Interface edits in a minibinder against a response regulatory domain

The target was a response regulatory domain-containing protein from Alphaproteobacteria.

Target sequence: MTDAPSHQGLRIFAVEDESLVAMQLEDILDDLGCVVAGFAMRIDRAQDMLDAKPAIDAAILDMNIAGTKVYPVAERLRGMGIPIVFATGYGLDGIDPEWRVYPVLQKPYTTEQIARALSQTLVLTNK

Starting binder sequence: SVREMLRQLDEFLAELRAAARAKGLLESDYYKAFVEAAQRAQQRVRAIRDGDDPERVRGSFERFMMFLYDAMQKLLEAADAQ

Backbone model:
Amino acid sequence: MTDAPSHQGLRIFAVEDESLVAMQLEDILDDLGCVVAGFAMRIDRAQDMLDAKPAIDAAILDMNIAGTKVYPVAERLRGMGIPIVFATGYGLDGIDPEWRVYPVLQKPYTTEQIARALSQTLVLTNK
Amino acid sequence: SVREMLRQLDEFLAELRAAARAKGLLESDYYKAFVEAAQRAQQRVRAIRDGDDPERVRGSFERFMMFLYDAMQKLLEAADAQ
């Protein structure tokens, strides 16, 4: 089931406000051979990073960032044609129907779950 | 440099220990998780090799330090709310 090396070199943009989860995700991405294109803990910081037009292959977005839905960042990434994976702490309710086309992970997640979700979202967006 | 990165992580651990002692948190699972995270960062720094991209290594280390200090700030805020 687990095969980490297929994602070597993918440039990942991530938004996550919980520090221990962010460190776990950083470790997961390193294990998969991914490159962090940007990592934000707040929505305004994420928007600033996107203003620089970094090269991004896929994004991993926690659904709630400091009590706010991540949708403004997601809308921008979708407009840029960037594949998205969402993560949520509990339940899948509250995900607007237009976003349900993207893979959604329940936290806590594993390396294998991240790898599968990345593969799924890349296929869905024809990447 | 690797030596400077390890020095910064040692400083973090000393600061974390002092703060946890002041708040009576040295035996808490939360404190222990931060120590483990800092130790994982030390392992990653020691694994840096000559072939690694220096900019990627610096960026990763800076992000990890940011995460560690944010986590410590949240620990102290939660303890003060008690």
């Amino acid at each position: 089931m687990t095969d980490a090396p297929s994602h070597q070199g993918l440039r990942i943009f991530a938004v996550e406000d919980e520090s221990l989860v962010a460190m776990q995700l950083e470790d997961i991405l390193d294990d998969l051979g991914c490159v962090v294109a940007g990592f934000a803990m707040r929505i305004d910081r994420a928007q600033d990073m996107l203003d620089a037009k970094p090269a991004i292959d896929a994004a991993i977005l926690d659904m709630n960032i400091a009590g706010t839905k991540v949708y403004p960042v997601a809308e921008r990434l979708r407009g840029m044609g960037i594949p998205i994976v969402f993560a949520t702490g509990y339940g899948l309710d509250g995900i607007d129907p237009e976003w349900r086309v993207y893979p959604v992970l329940q936290k806590p997640y594993t390396t294998e779950q991240i790898a599968r979700a990345l593969s799924q979202t890349l296929v869905l967006t024809n990447k | 440099s690797v030596r400077e990165m390890l020095r910064q992580l040692d400083e973090f651990l000393a600061e974390l220990r002092a703060a946890a002692r002041a708040k009576g948190l040295l035996e808490s699972d939360y404190y222990k998780a931060f120590v483990e995270a800092a130790q994982r960062a030390q392992q990653r720094v020691r694994a840096i090799r000559d072939g690694d991209d220096p900019e990627r290594v610096r960026g990763s280390f800076e992000r990890f330090m940011m995460f560690l200090y944010d986590a410590m700030q949240k620990l102290l805020e939660a303890a003060d709310a008690q």

Every structure and effect described here was computed rather than measured.

(1) Isoleucine in place of Phe34 had a strongly favorable predicted effect on binding. Phe34, in the binder's second helix, had rested against target Leu20, whereas isoleucine only grazed it. The smaller hydrophobic side chain may have let the two surfaces settle together, although the lighter contact alone did not explain so large a gain. This mutant became the parent, the design on which further edits were made.

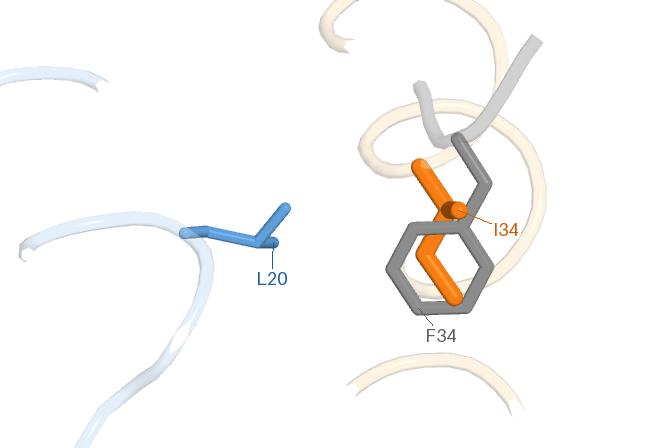
Isoleucine in place of Phe34 beside target Leu20, with the old side chain gray, the new one orange and target residues blue. The close-ups each come from a single predicted structure, whose polar contacts are dashed; only those that persist from model to model count as bonds in the text.

(2) With arginine in place of Ile34, glutamate in place of Arg40 and glutamine in place of Phe67, the target was predicted to be bound far worse than by the parent. No reliable complex emerged. In the parent, Ile34 lay near target Leu20, Arg40 paired with target Asp27, and Phe67, in the third helix, covered target Ala22, Met23, Glu26, Phe39 and Met41. Lost hydrophobic packing and charge repulsion could both have contributed.

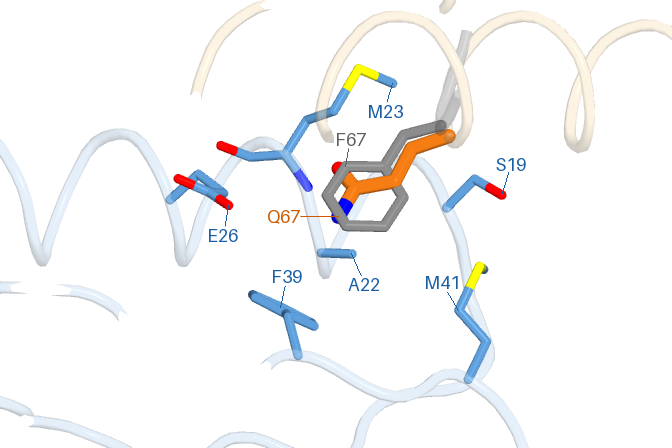
Glutamine in place of Phe67, overlaid on the parent's pose, near target Ala22, Met23, Phe39 and Met41.

(3) Glutamate in place of Leu26, glutamine in place of Gly59 and serine in place of Phe64 together seemed favorable to predicted binding. Binder positions 26, in a loop, and 59 made no lasting target contact before or after. Phe64 had pressed on target Met23, Glu26 and Asp27, while serine only brushed Met23. Binder Arg40 also lost its salt bridge to target Asp27, and Phe67 its contact with target Glu26. Removing an aromatic ring from beside two carboxylates may have helped, but no edit was tested alone. All three passed into the new parent.

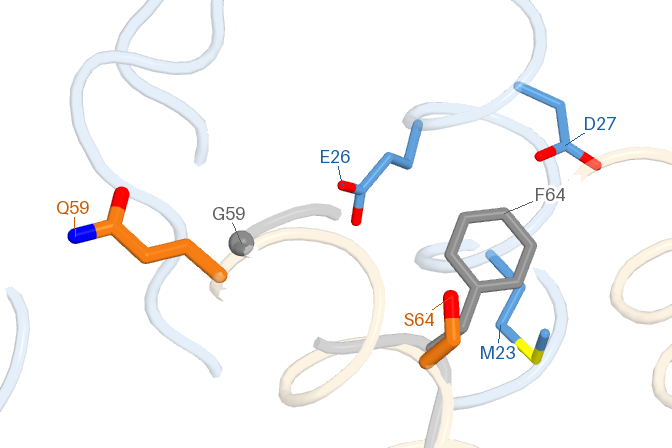
Serine in place of Phe64 and glutamine in place of Gly59, with target Met23, Glu26 and Asp27.

(4) The binder with asparagine in place of Ser64, isoleucine in place of Phe67 and phenylalanine in place of Leu68 was a far weaker predicted hit than the parent. It could not be placed on the target with confidence. All three original residues had touched target Met23, Ser64 only lightly, so reshaping them together probably spoiled the fit around that methionine, even though positions 67 and 68 stayed hydrophobic.

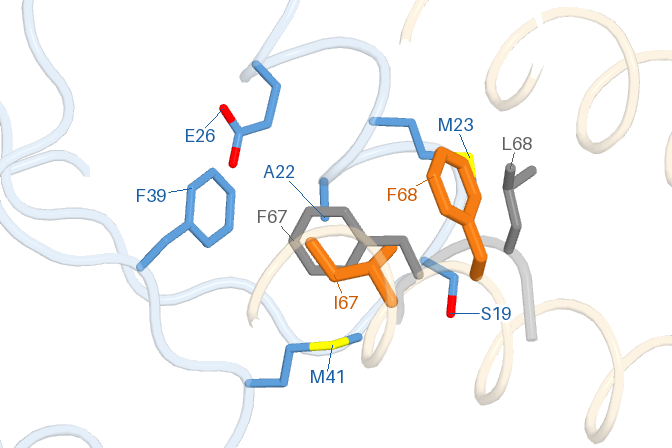
Isoleucine in place of Phe67 and phenylalanine in place of Leu68, with target Ala22, Met23, Phe39 and Met41.

(5) Calculations indicated that asparagine in place of Ser60 and phenylalanine in place of Ser64 strongly disfavored complex formation. The mutant's position on the target was uncertain. Ser60 had hydrogen-bonded to target Glu26, and the longer asparagine may not have suited that geometry. The pair also returned a bulky ring to an acidic neighborhood, so either edit could have been responsible.

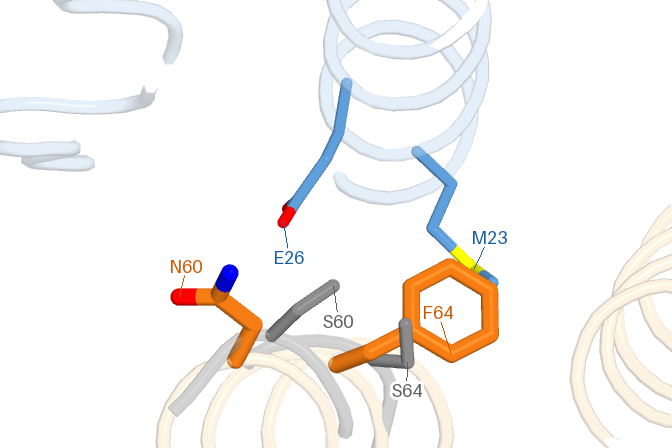
Phenylalanine in place of Ser64 and asparagine in place of Ser60, overlaid on the parent's pose, with target Met23 and Glu26.

(6) According to the structural model, histidine in place of Arg44 greatly decreased binding. From the second helix, Arg44 had formed salt bridges with target Asp27, Asp30 and Asp31. The mutant sat differently, with histidine against target Met23 and Asp27 and hydrogen-bonded to the latter. Being shorter and mostly uncharged, histidine presumably could not satisfy the acidic cluster as arginine had.

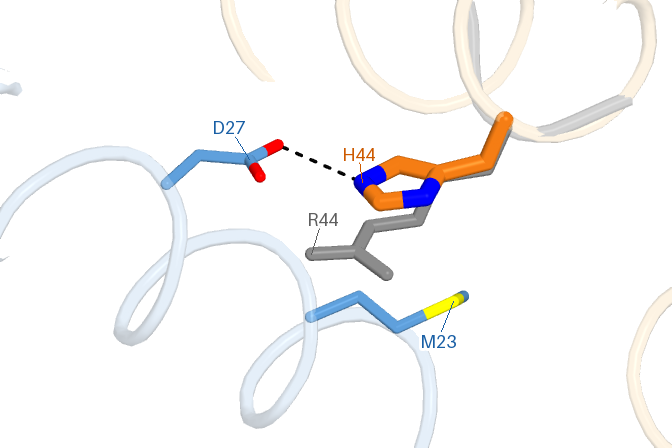
Histidine in place of Arg44 near target Met23 and Asp27, with the parent overlaid on the new pose.

(7) The predicted effect of proline in place of Arg40 was highly unfavorable to binding. Arg40 had no persistent target contact in this parent, and proline only skimmed target Asp27. One turn along the helix, however, binder Arg44 lost its salt bridges to target Asp30 and Asp31. Proline lacks the backbone amide hydrogen that a helix relies on, so it probably disturbed the segment that positioned Arg44.

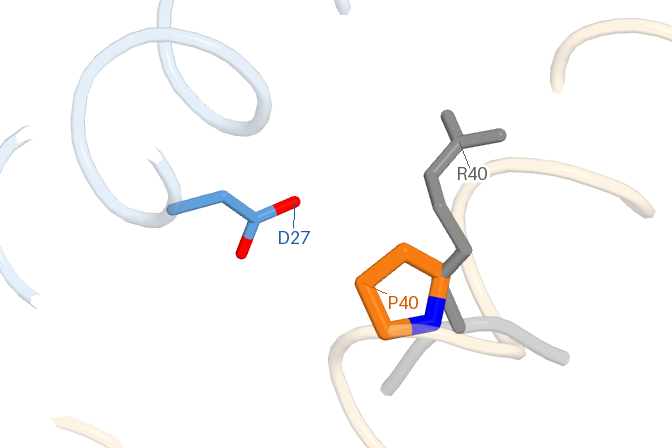
Proline in place of Arg40, with target Asp27.

(8) After the introduction of isoleucine in place of Phe67, glycine in place of Leu68 and leucine in place of Asp70, the target was expected to be bound much less well than by the parent. The model found no convincing arrangement. The edits removed the ring that lay on the target's hydrophobic patch, a side chain against target Met23 and a hydrogen-bond partner for target Ser19. Glycine may also have loosened the helix, but these effects could not be separated.

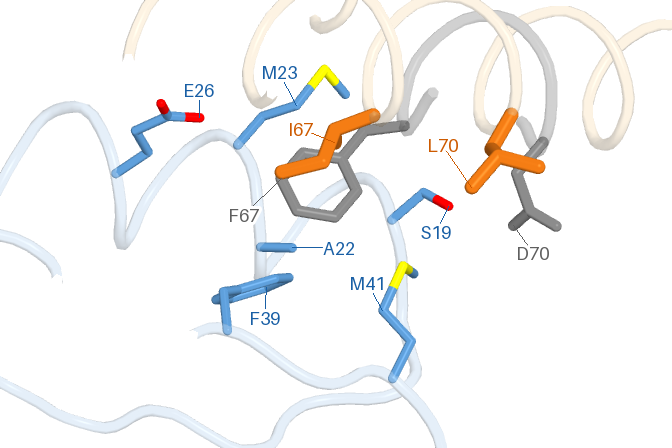
Isoleucine in place of Phe67 and leucine in place of Asp70, with target Ser19, Met23, Phe39 and Met41.

(9) Glycine in place of Ala33, asparagine in place of Arg40 and histidine in place of Lys74 appeared unfavorable to modelled binding. Binder position 33 kept its glancing contact with target Leu20, and Asn40 just reached target Asp27. Lys74 had donated a hydrogen bond to the backbone of target Asp17, which histidine did not reproduce. That loss may have mattered, as may the poor helix-forming tendency of glycine and asparagine.

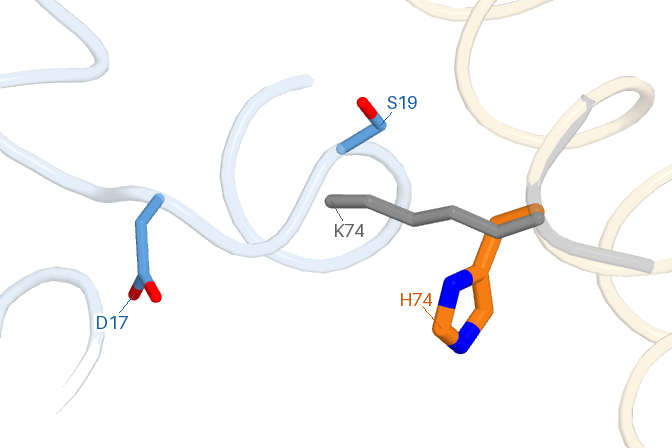
Histidine in place of Lys74, with target Asp17 and Ser19.

(10) The binder with glutamine in place of Arg56 was predicted to be a hit comparable to the parent. Both side chains leaned on target Val35, suggesting that this contact needed a reasonably long side chain more than a positive charge. The edit was not carried forward.

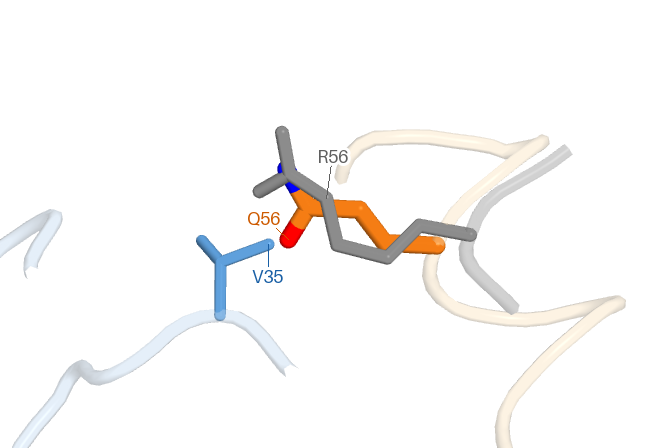
Glutamine in place of Arg56, with target Val35.

(11) Calculations indicated that tyrosine in place of Asp70 heavily disfavored complex formation. Asp70 had hydrogen-bonded to target Ser19, whereas tyrosine found no stable partner. The binder shifted, and its Lys74 lost the bond to the backbone of target Asp17. This parent apparently could not accommodate tyrosine there without moving.

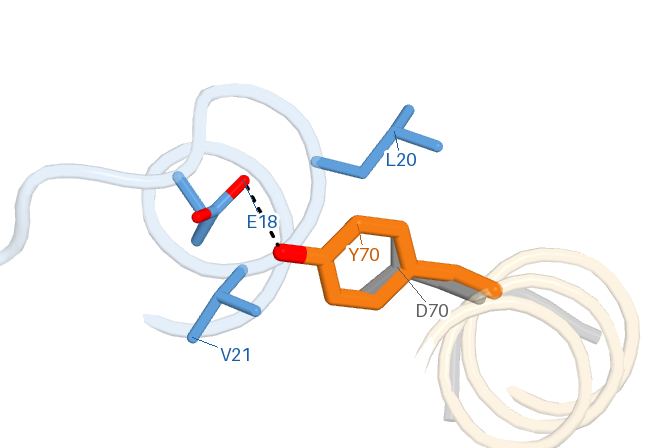
Tyrosine in place of Asp70, with target Glu18, Leu20 and Val21 and the parent overlaid on the new pose.

(12) In the structural model, leucine in place of Tyr30, glutamine in place of Ala37 and asparagine in place of Asp70 sharply decreased binding. The new residues kept their respective target partners, Leu20, Met23 and Ser19, and binder Arg40 regained its salt bridge to target Asp27. However, binder Arg44 lost its packing against target Asp27 and its bridge to Asp31, while Lys74 released target Asp17. These indirect losses may explain the decline, though they could not be traced to one edit.

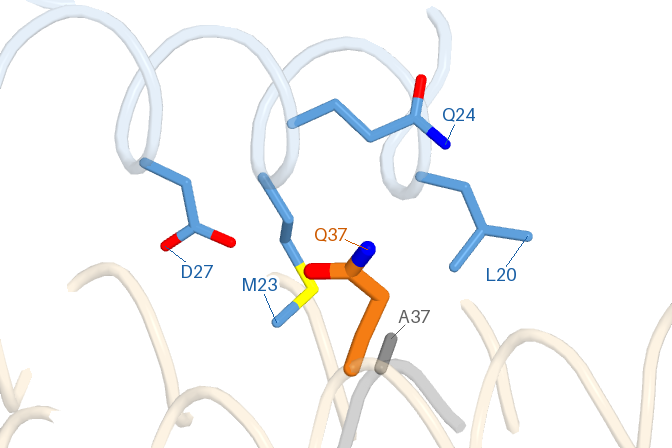
Glutamine in place of Ala37, with target Leu20, Met23, Gln24 and Asp27.

(13) Glycine in place of Gln59 and lysine in place of Ser64 had a favorable computed effect on binding. Position 59, restored to its starting residue, still made no regular target contact. Where serine had scarcely reached target Met23, lysine lay along Met23 and Glu26 and formed a salt bridge with target Asp27, although binder Ala37 lost its contact with Met23. A hydrocarbon stem with a positive tip suits this boundary between hydrophobic and acidic surface, offering a plausible explanation, but lysine was not tested alone. Both edits entered the new parent.

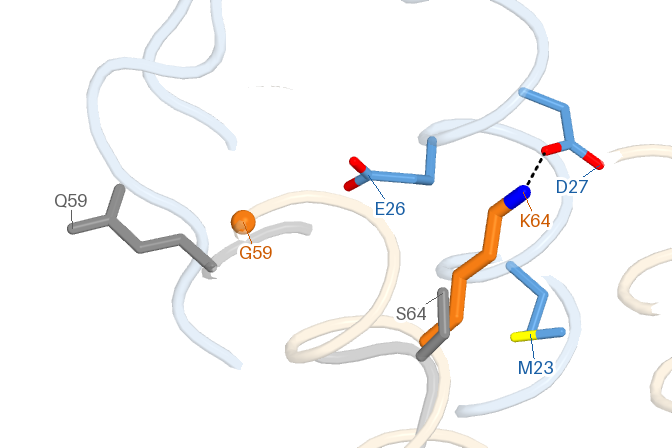
Lysine in place of Ser64 and glycine in place of Gln59, with target Met23, Glu26 and Asp27.

(14) With phenylalanine in place of Asp70, the target was predicted to be bound about as well as by the parent. The ring kept the contact with target Met41 but gave up the hydrogen bond to target Ser19, which gained a backbone hydrogen bond with binder Phe67. The bond from binder Lys74 to target Asp17 also disappeared, so neither lost bond seemed indispensable. Tyrosine had been tried in a different parent, so its poorer result could not be assigned simply to its hydroxyl. Asp70 was retained.

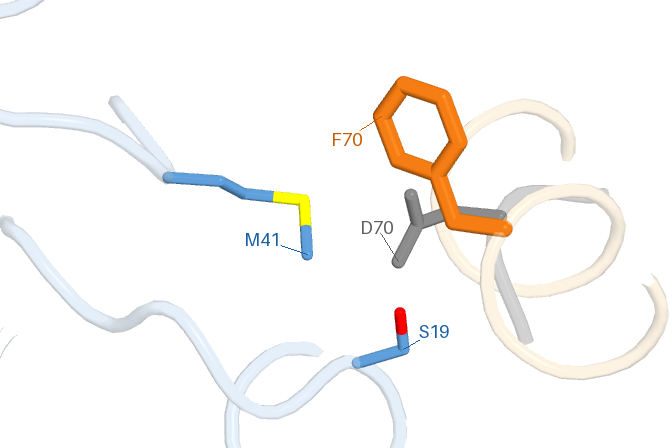
Phenylalanine in place of Asp70, with target Ser19 and Met41.

(15) Tyrosine in place of Phe67 seemed very unfavorable to predicted binding. The ring still met target Ala22, Met23 and Met41, but left Phe39, touched Ser19 and hydrogen-bonded to Glu26. Binder Ser60 and Lys64 lost their contacts with target Glu26, and binder Arg63 moved its packing from target Phe39 to Glu26. The added hydroxyl probably disrupted the network around that glutamate, and new packing by binder Ala37 and Ala71 did not compensate.

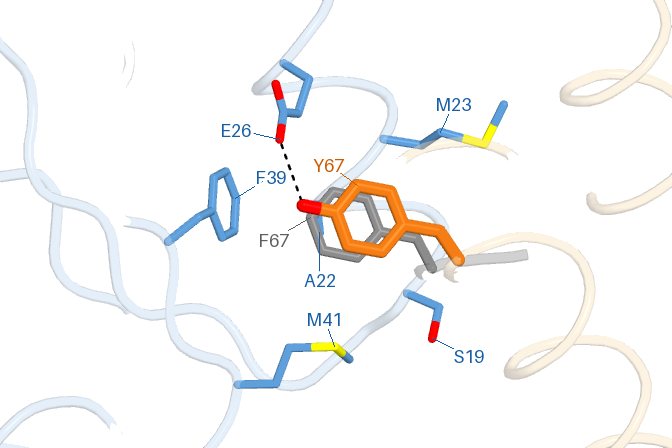
Tyrosine in place of Phe67, with target Ser19, Ala22, Met23, Glu26, Phe39 and Met41.

(16) The binder with valine in place of Lys64 and asparagine in place of Ala71 was a much weaker predicted hit than the parent. It adopted another orientation, with valine on target Leu20 and without lysine's contacts to target Met23, Glu26 and Asp27. Ala71 had lightly touched target Ser19 and Leu20, whereas asparagine grazed target Pro108. Lost reach and charge at position 64, or crowding at 71, could have displaced the binder.

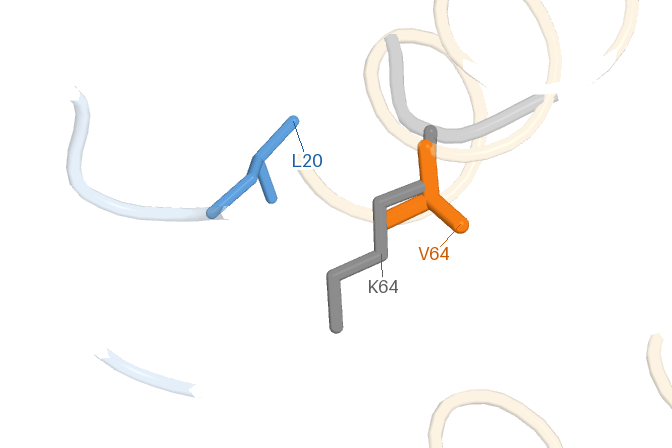
Valine in place of Lys64 near target Leu20, with the parent overlaid on the new pose.

The best design was mutant 13, which had a confidently modelled interface and far better predicted binding than the start. It carried glutamate in place of Leu26, isoleucine in place of Phe34 and lysine in place of Phe64.

Final binder sequence: SVREMLRQLDEFLAELRAAARAKGLEESDYYKAIVEAAQRAQQRVRAIRDGDDPERVRGSFERKMMFLYDAMQKLLEAADAQ

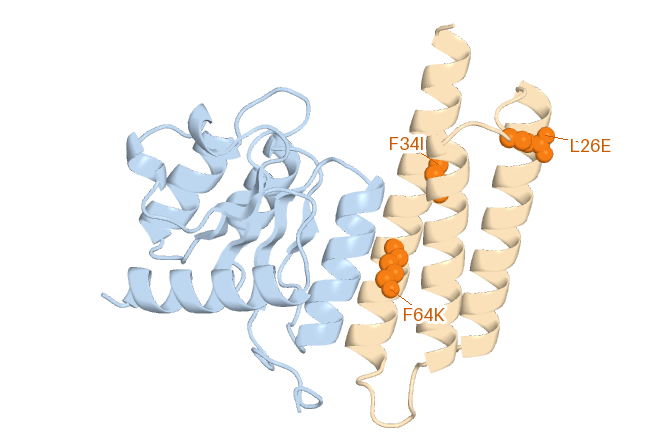
The final complex, with the target pale blue, the binder pale orange and the side chains that differ from the start as orange spheres.

The predictions favored a hydrophobic center bordered by positive charge. At the center, binder Phe67 covered target Ala22, Met23, Phe39 and Met41, with binder Leu68 also on Met23. Binder Tyr30 and Ile34 met target Leu20, and isoleucine was much preferred to phenylalanine at position 34. Along the acidic border, long basic side chains did best: Arg44 for target Asp27, Asp30 and Asp31, and Lys64 for target Asp27. Binder Arg63 and Ser60 engaged target Glu26. The outer positions were more flexible: Arg56, finally paired with target Asp30, had tolerated glutamine in an earlier parent, and the hydrogen bonds of Asp70 and Lys74 proved dispensable in one mutant.

The predictions argued against histidine at binder position 44, proline at 40, tyrosine at 67 and, in the parent tested, tyrosine at 70. Every combination that removed the ring of Phe67 also fared poorly.